The starting design is an antibody Fv directed at a ParE-like toxin from a Cupriavidus toxin/antitoxin system.

Target sequence: MKLLWTPQALKQRIAIRSFIAQHDPIAAVRMERRLNEAAARLLHFPELGTASRCTGAREYVAHEHYRLIYEFNEGVIWIIGIAHTSRRSL

Starting design: VH: EVQLQQSGAEIVRSGASVKLSCAASGFTYGDGFIHWVKQRPEQGLEWIGWIYLYNGRTAYAPKFQGKATMTADTSSNTAYLQLSRLTSEDTAVYFCNGDVVWFGPDAESYWGQGTTLTVSS VL: DVLMTQTPLSLPVSLGDQASISCRSSQSLLNDFGENLLEWYLQKPGQSPKLLIYKASNRASGVPDRFSGSGSGTDFTLKISRVEAEDLGVYYCFQMYELPLTFGGGTKLEIK

This is the structural model for those sequences.
Amino acid sequence: MKLLWTPQALKQRIAIRSFIAQHDPIAAVRMERRLNEAAARLLHFPELGTASRCTGAREYVAHEHYRLIYEFNEGVIWIIGIAHTSRRSL
Amino acid sequence: EVQLQQSGAEIVRSGASVKLSCAASGFTYGDGFIHWVKQRPEQGLEWIGWIYLYNGRTAYAPKFQGKATMTADTSSNTAYLQLSRLTSEDTAVYFCNGDVVWFGPDAESYWGQGTTLTVSS
Amino acid sequence: DVLMTQTPLSLPVSLGDQASISCRSSQSLLNDFGENLLEWYLQKPGQSPKLLIYKASNRASGVPDRFSGSGSGTDFTLKISRVEAEDLGVYYCFQMYELPLTFGGGTKLEIK
Repeated sequence: MKLLWTPQALKQRIAIRSFIAQHDPIAAVRMERRLNEAAARLLHFPELGTASRCTGAREYVAHEHYRLIYEFNEGVIWIIGIAHTSRRSL
Repeated sequence: EVQLQQSGAEIVRSGASVKLSCAASGFTYGDGFIHWVKQRPEQGLEWIGWIYLYNGRTAYAPKFQGKATMTADTSSNTAYLQLSRLTSEDTAVYFCNGDVVWFGPDAESYWGQGTTLTVSS
Repeated sequence: DVLMTQTPLSLPVSLGDQASISCRSSQSLLNDFGENLLEWYLQKPGQSPKLLIYKASNRASGVPDRFSGSGSGTDFTLKISRVEAEDLGVYYCFQMYELPLTFGGGTKLEIK
């Protein structure tokens, strides 16, 4: 079982950290830790996220403000994005 | 300032193809959906399809399958809609629409200004 | 395909009136997160559509609170508590629950 982050998802982690750090640098570090812990839970329980009817991706609520967007195939979990929970979802 | 800037009006002959563009400024394409929407003169809005930027998958309304091709180029920050084998039915305004904010609590949805396509026989 | 039926097709009002626009879907738009995947748009003459309401009841950024959305499942309503001149135009509902995504036919809000 592997868990991998796309380059795009890594860019989004950095952007989220920078956005939060503008106001609260301690909260930014805490959020990055929570996103990593959520991803680690998916490694043990890859079907925790809700499958999208339209996109073929799964969404896992990592925090009240952020969802991990991922795909799970053939023993590999790809974290392909991070979305704010107020964002449009399908 | 965040905006979607669409390419200029096109007049093209029946049977030809055209490629319309939608460039983002003030943000970088890389996540969410880019939608394309058609509006014929004095008619309603019609969904053409979307490209899901997280994994590159596309979906088209059945009437546009084979007619429309959507692509996105993240290096140029531009989305494209190609329309083939044009007929008078393709004469319309074409809009692009995309999600913009990936980190804020407020929903923002940006629309391009529209591109007018006129198909001449 | 999900059919989106808007009523009325035309809604003449006087400024200051309350306006109410209905949108019905041929199937439920409620997703597994308990969200109704229904949006409302206003298109003013010569302009692009502008998002008013997302997920049936949430106002988009910058939208005045005289706009409110309600409903769940298959029946949705957009209300304008006091119509102003800037509110005139065509209103569309849009479902994002099932492919192909579909708009309602539109409701023209105009001065009587």

All structures and outcomes here are computed predictions, which real binding may not follow. H: and L: mark the binder's heavy and light chains, unprefixed residues belong to the target, and numbering is sequential along each chain.

The Fv holds the target's basic C-terminal tail, with H:D99 and L:E39 forming salt bridges to R88, and H:D31 and H:W102 meeting R87. The CDR-H3 backbone hydrogen-bonds to Y66, H84 and S86, while CDR-L3 and CDR-H2 flank the loop from R53 to T55. Each round modifies the working design, meaning the best so far.

## Round 1

The binder bearing H:Y52F, H:Y54F and H:W102F is predicted to stick to the target worse than the starting design. Beforehand, H:Y54 rests on I80 and H:W102 on R87, while H:Y52 has no consistent partner. The variant cannot be placed reliably, so contacts offer no explanation. A smaller ring against R87 is one possible cost. The starting design stays.

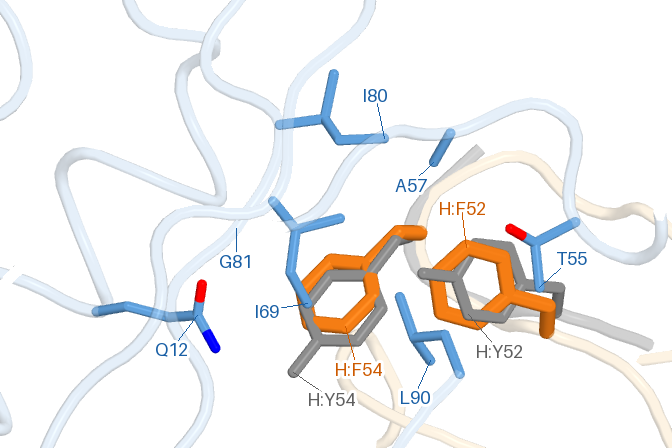
H:Y54F and H:Y52F, with old side chains in gray, new ones in orange, and target residues including T55 and I80 in blue. Throughout, dashed lines are the polar contacts of just the one model drawn; the text goes by what most predictions agree on, which may be fewer bonds.

## Round 2

In silico, the affinity of the H:G104K, L:E35D variant declines. In the working design, the H:G104 backbone bonds to H84 and L:E35 pairs with R67, but the variant's placement is uncertain. Lysine may be unwelcome near the basic tail, or the shorter aspartate may reach R67 poorly. Neither is kept.

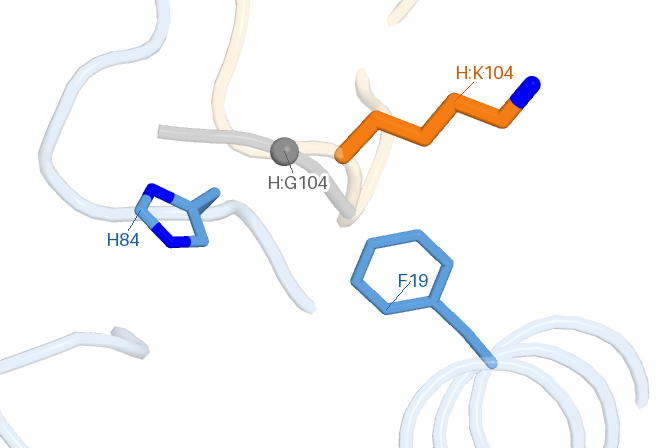
H:G104K beside target F19 and H84.

## Round 3

With H:G104M and L:F33N, predicted binding is enhanced. In CDR-H3, methionine lies against F19 in place of glycine's bond to H84, which now pairs with the H:W102 backbone and touches H:P105. In CDR-L1, asparagine keeps T50 but gives up the ring's contacts with E59, V61 and R67. Added hydrophobic contact may help, as may a polar residue on a partly charged surface. Both replacements enter the working design.

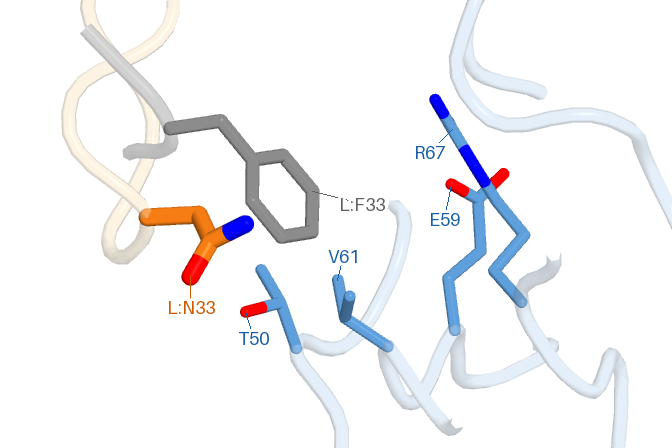
L:F33N with target T50, E59, V61 and R67.

## Round 4

The verdict on H:D31N, H:F33Y and H:V101I is better modelled binding. In CDR-H1, H:N31 loses the aspartate's contact with Q8, and H:Y33 stays against T55 and L90. H:I101 retains the backbone bond to R87, and H:H35 now reaches L90. The slightly larger side chains may fill space better, though these contacts hardly explain the gain. All three carry forward.

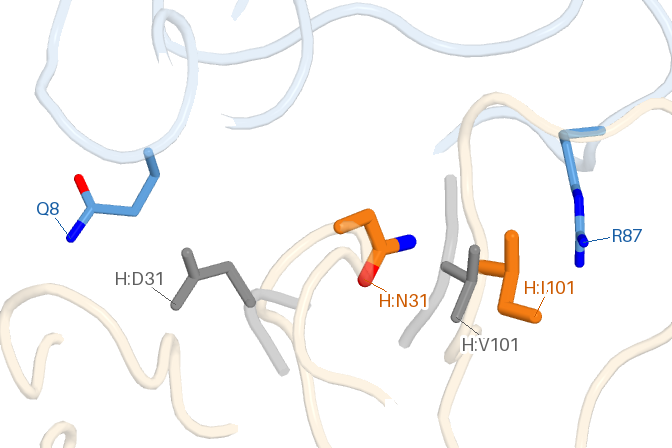
H:V101I and H:D31N with target Q8 and R87.

## Round 5

Computed for H:Y33H, H:H35Y, L:Y54W and L:L99W: weaker binding. The heavy-chain positions keep their contacts at T55 and L90, and L:W99 still meets C54. Framework residue L:W54 adds R87 to its neighbours S86 and R88 but loses tyrosine's hydrogen bond to the S86 backbone. That loss, or the added bulk, may outweigh new CDR-H2 contacts with T6 and I80. The set is dropped.

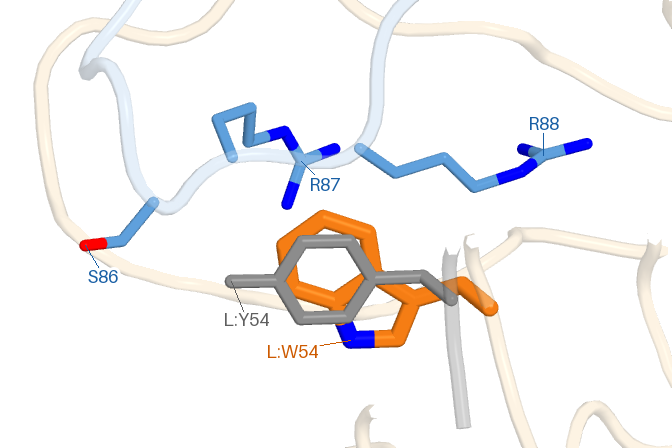
L:Y54W alongside target S86, R87 and R88.

## Round 6

The binder bearing H:G32A and L:L99I is expected to hold the target better than the working design. Neither H:G32 nor H:A32 engages the target steadily, and isoleucine meets C54 as leucine does. Elsewhere, H:Y29 gains a backbone bond to Q12, H:W50 reaches C54 and H:I101 reaches I80, while H:H35 leaves L90. The benefit looks indirect, perhaps from alanine stiffening CDR-H1. Both replacements are kept.

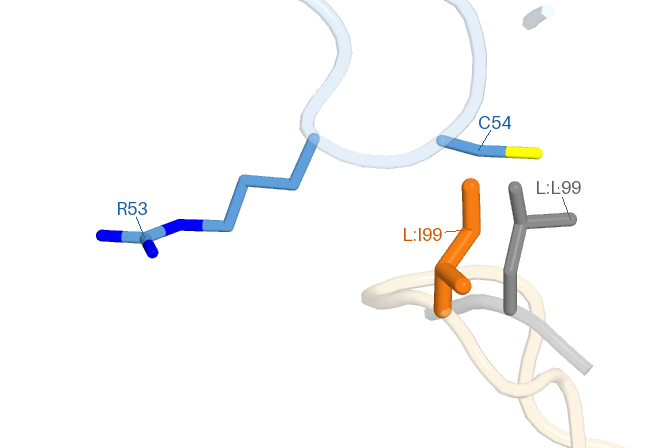
L:L99I next to target R53 and C54.

## Round 7

In silico, affinity with H:Y54T, H:I101P, H:F103M and L:Y54I falls sharply. H:I101 sits among I69, I80, G81 and L90, of which proline retains only I69. H:M103 still lies on A15, I16 and Y66 and adds F19, but loses Q12 and the backbone pairing with I82. H:T54 nearly abandons T6 and Q8, and L:I54 trades S86 and R88 for R87. Poorer hydrophobic filling and lost hydrogen bonds probably add up. The working design stands.

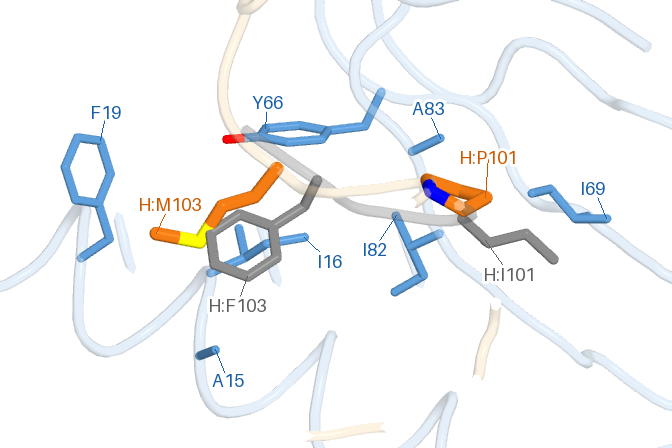
H:F103M and H:I101P among target residues including I16, Y66, I69 and I82.

## Round 8

With H:Y33F, H:Y110P and L:L101I, predicted binding is roughly preserved. H:F33 keeps T55 and L90, L:I101 keeps C54, and H:P110 sheds only a glancing contact with R87. Gains and losses elsewhere appear to cancel, and the H:Y33 hydroxyl seems dispensable in this combination. With no clear gain, nothing is adopted.

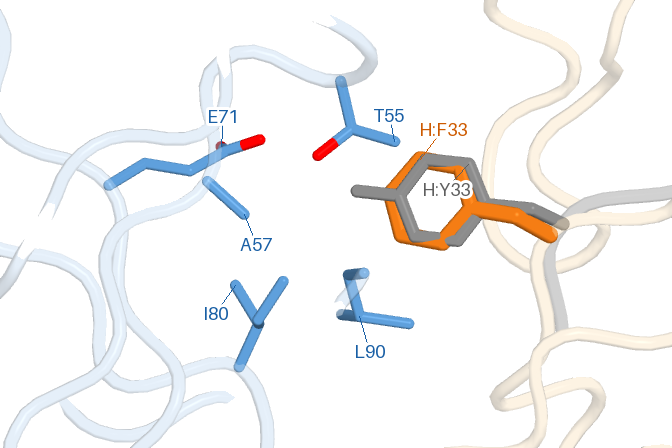
H:Y33F with target residues including T55, E71 and L90.

## Round 9

As for H:W102I and H:F103N, the variant binds worse in the model. H:I102 keeps its H84 pairing and still touches R87, but loses the backbone bond to that arginine. H:N103 bonds to Q12 and touches I16, yet lets go of A15, Y66 and I82. A small amide is probably a poor substitute for a ring on this largely nonpolar patch. Both are discarded.

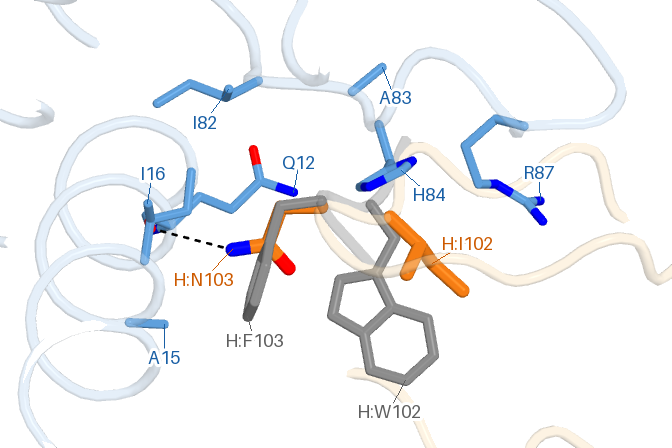
H:F103N and H:W102I with target residues including Q12, I16, H84 and R87.

## Round 10

Computed for H:Y33N, H:S109T, L:Y54R and L:I99R: much weaker binding. H:N33 leaves T55 and only grazes L90, while L:R99 still meets C54. L:R54 loses the S86 bond and puts a positive charge beside R88, which also loses its hydrogen bond from H:S109 and its salt bridge with H:D99. Repulsion at the tail and the missing H:Y33 ring are plausible causes. None is retained.

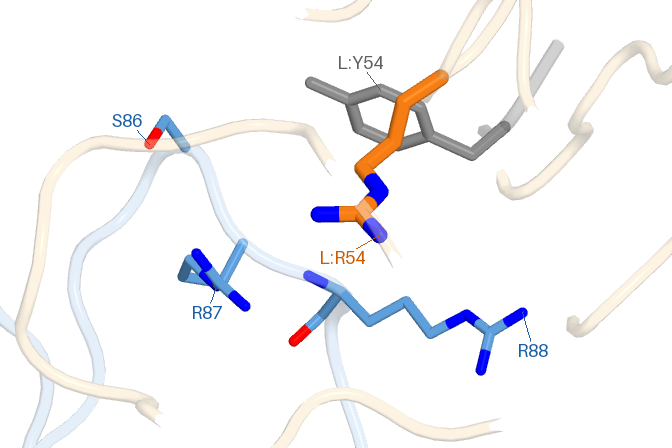
L:Y54R alongside target S86, R87 and R88.

## Round 11

The binder bearing H:G30M, H:Y52F, H:E108P and L:L101P is predicted to stick better than the working design. Direct contacts change little: H:M30 skims Q8 and Q12, H:F52 stays on I80, L:P101 stays on C54, and H:P108 brushes R87 instead of R88. Nearby, H:N31 gains T6 and Q8 and H:Y54 gains P7, although H:M104 leaves F19. Removing a glycine and adding prolines may steady the loops, but no replacement is tested alone. All four carry forward.

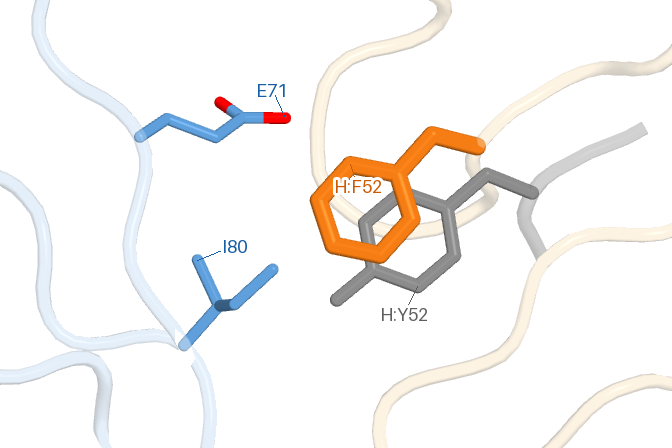
H:Y52F near target E71 and I80.

## Round 12

In silico, the H:M30Q, H:F103V, L:Y97Q variant's affinity drops steeply. Valine touches Q12, I16 and I82 but misses A15, Y66 and the I82 backbone pairing. In CDR-L3, L:Q97 loses tyrosine's contact with R53, while H:Q30 remains marginal. The two lost rings are the likelier cause, since their broad faces suit nonpolar patches and arginine side chains. The working design is unchanged.

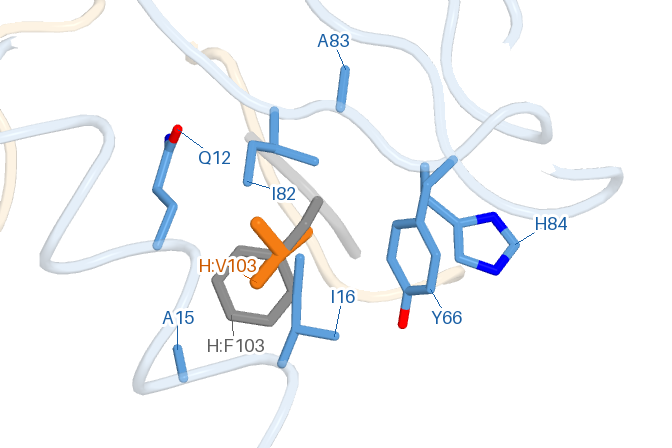
H:F103V among target residues including A15, I16, Y66 and I82.

## Round 13

With H:M30G, H:M104L and L:N33F, predicted binding is diminished. Both heavy-chain positions make only faint contact before and after. The restored L:F33 again covers T50, E59, V61 and R67, but cannot make asparagine's hydrogen bond to T50. Together with round 3, this suggests a preference for asparagine, though H:104 changes both times. The set is rejected.

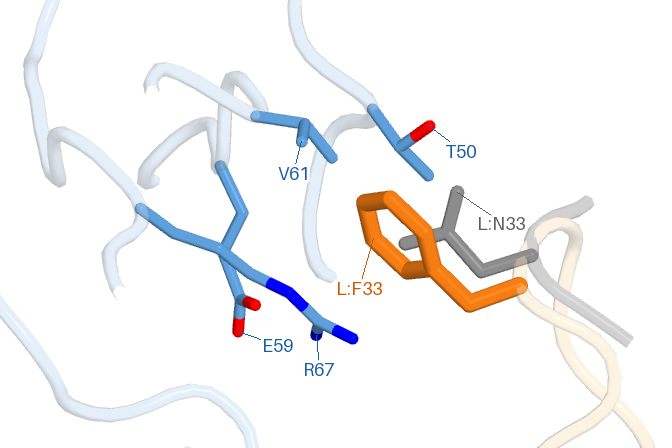
L:N33F with target T50, E59, V61 and R67.

## Round 14

The verdict on H:Y29L, H:M30S and L:K55T is far worse modelled binding. H:L29 loses tyrosine's contact with K11 and its backbone bond to Q12, although H:S30 gains a bond to Q8. In CDR-L2, threonine removes a like charge near R67 but forfeits lysine's bond to the R87 backbone and most contact with R88 and S89. Reach at these positions seems to matter more than relieving that repulsion. None is kept.

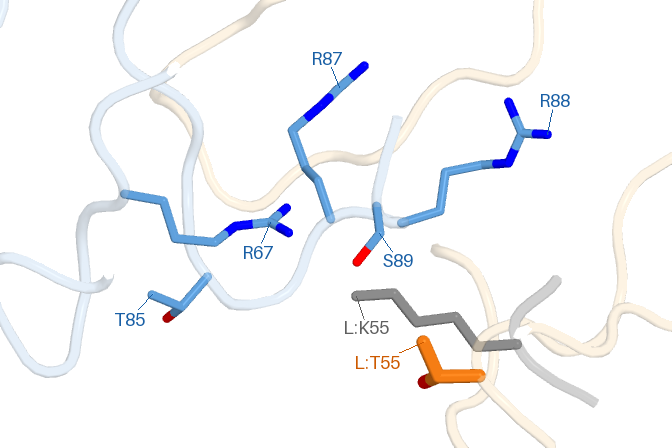
L:K55T with target R67, T85, R87, R88 and S89.

## Round 15

Computed for H:V100D and L:I99D: weaker binding. H:D100 exchanges a faint contact with R87 for one with Q12. L:D99 merely brushes R53 and C54, whereas isoleucine sits against C54. Neither aspartate forms a salt bridge with the target, so they may pay for shedding water with little return. Both are dropped.

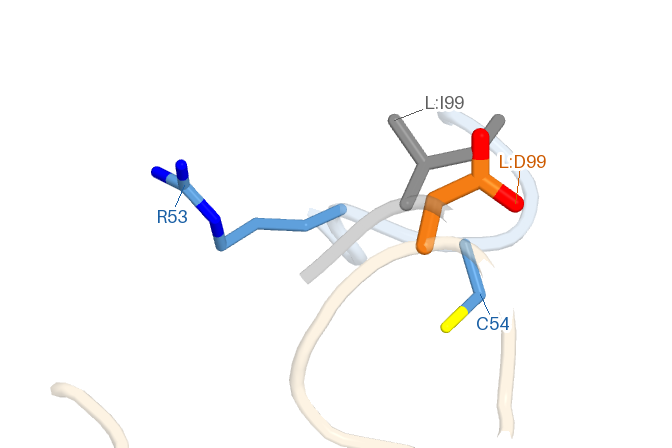
L:I99D next to target R53 and C54.

## The resulting design

The best design comes from round 11, with a confidently modelled interface and far better predicted binding than the start. It carries H:G30M, H:D31N, H:G32A, H:F33Y, H:Y52F, H:V101I, H:G104M, H:E108P, L:F33N, L:L99I and L:L101P.

Final sequence: VH: EVQLQQSGAEIVRSGASVKLSCAASGFTYMNAYIHWVKQRPEQGLEWIGWIFLYNGRTAYAPKFQGKATMTADTSSNTAYLQLSRLTSEDTAVYFCNGDVIWFMPDAPSYWGQGTTLTVSS VL: DVLMTQTPLSLPVSLGDQASISCRSSQSLLNDNGENLLEWYLQKPGQSPKLLIYKASNRASGVPDRFSGSGSGTDFTLKISRVEAEDLGVYYCFQMYEIPPTFGGGTKLEIK

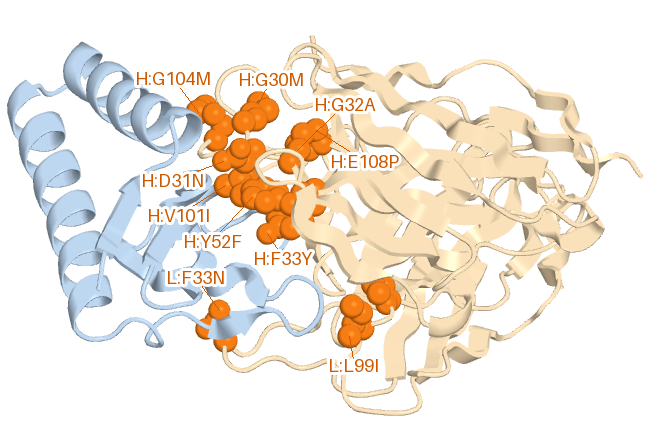
The final complex, with the target pale blue, the binder pale orange and side chains that differ from the start as orange spheres.

Because replacements always come in groups, preferences at single positions are inferences. The predictions favor a hydrophobic CDR-H3 whose backbone pairs with I82 and H84: H:I101 against I69, I80 and L90, H:W102 against R87, and H:F103 against A15, I16 and Y66. Around R88 they favor the acids H:D99 and L:E39, with L:Y54 and L:K55 hydrogen-bonding to the tail's backbone.

Further out, they favor rings at H:29, H:33 and L:97, a small polar residue at L:33 beside T50, and a medium aliphatic one at L:99 on C54. They disfavor shrinking or removing the central aromatic rings, putting positive charge at L:54, and placing charged or very bulky residues at L:99. The predicted gains come from sets that keep these central anchors and adjust the residues around them.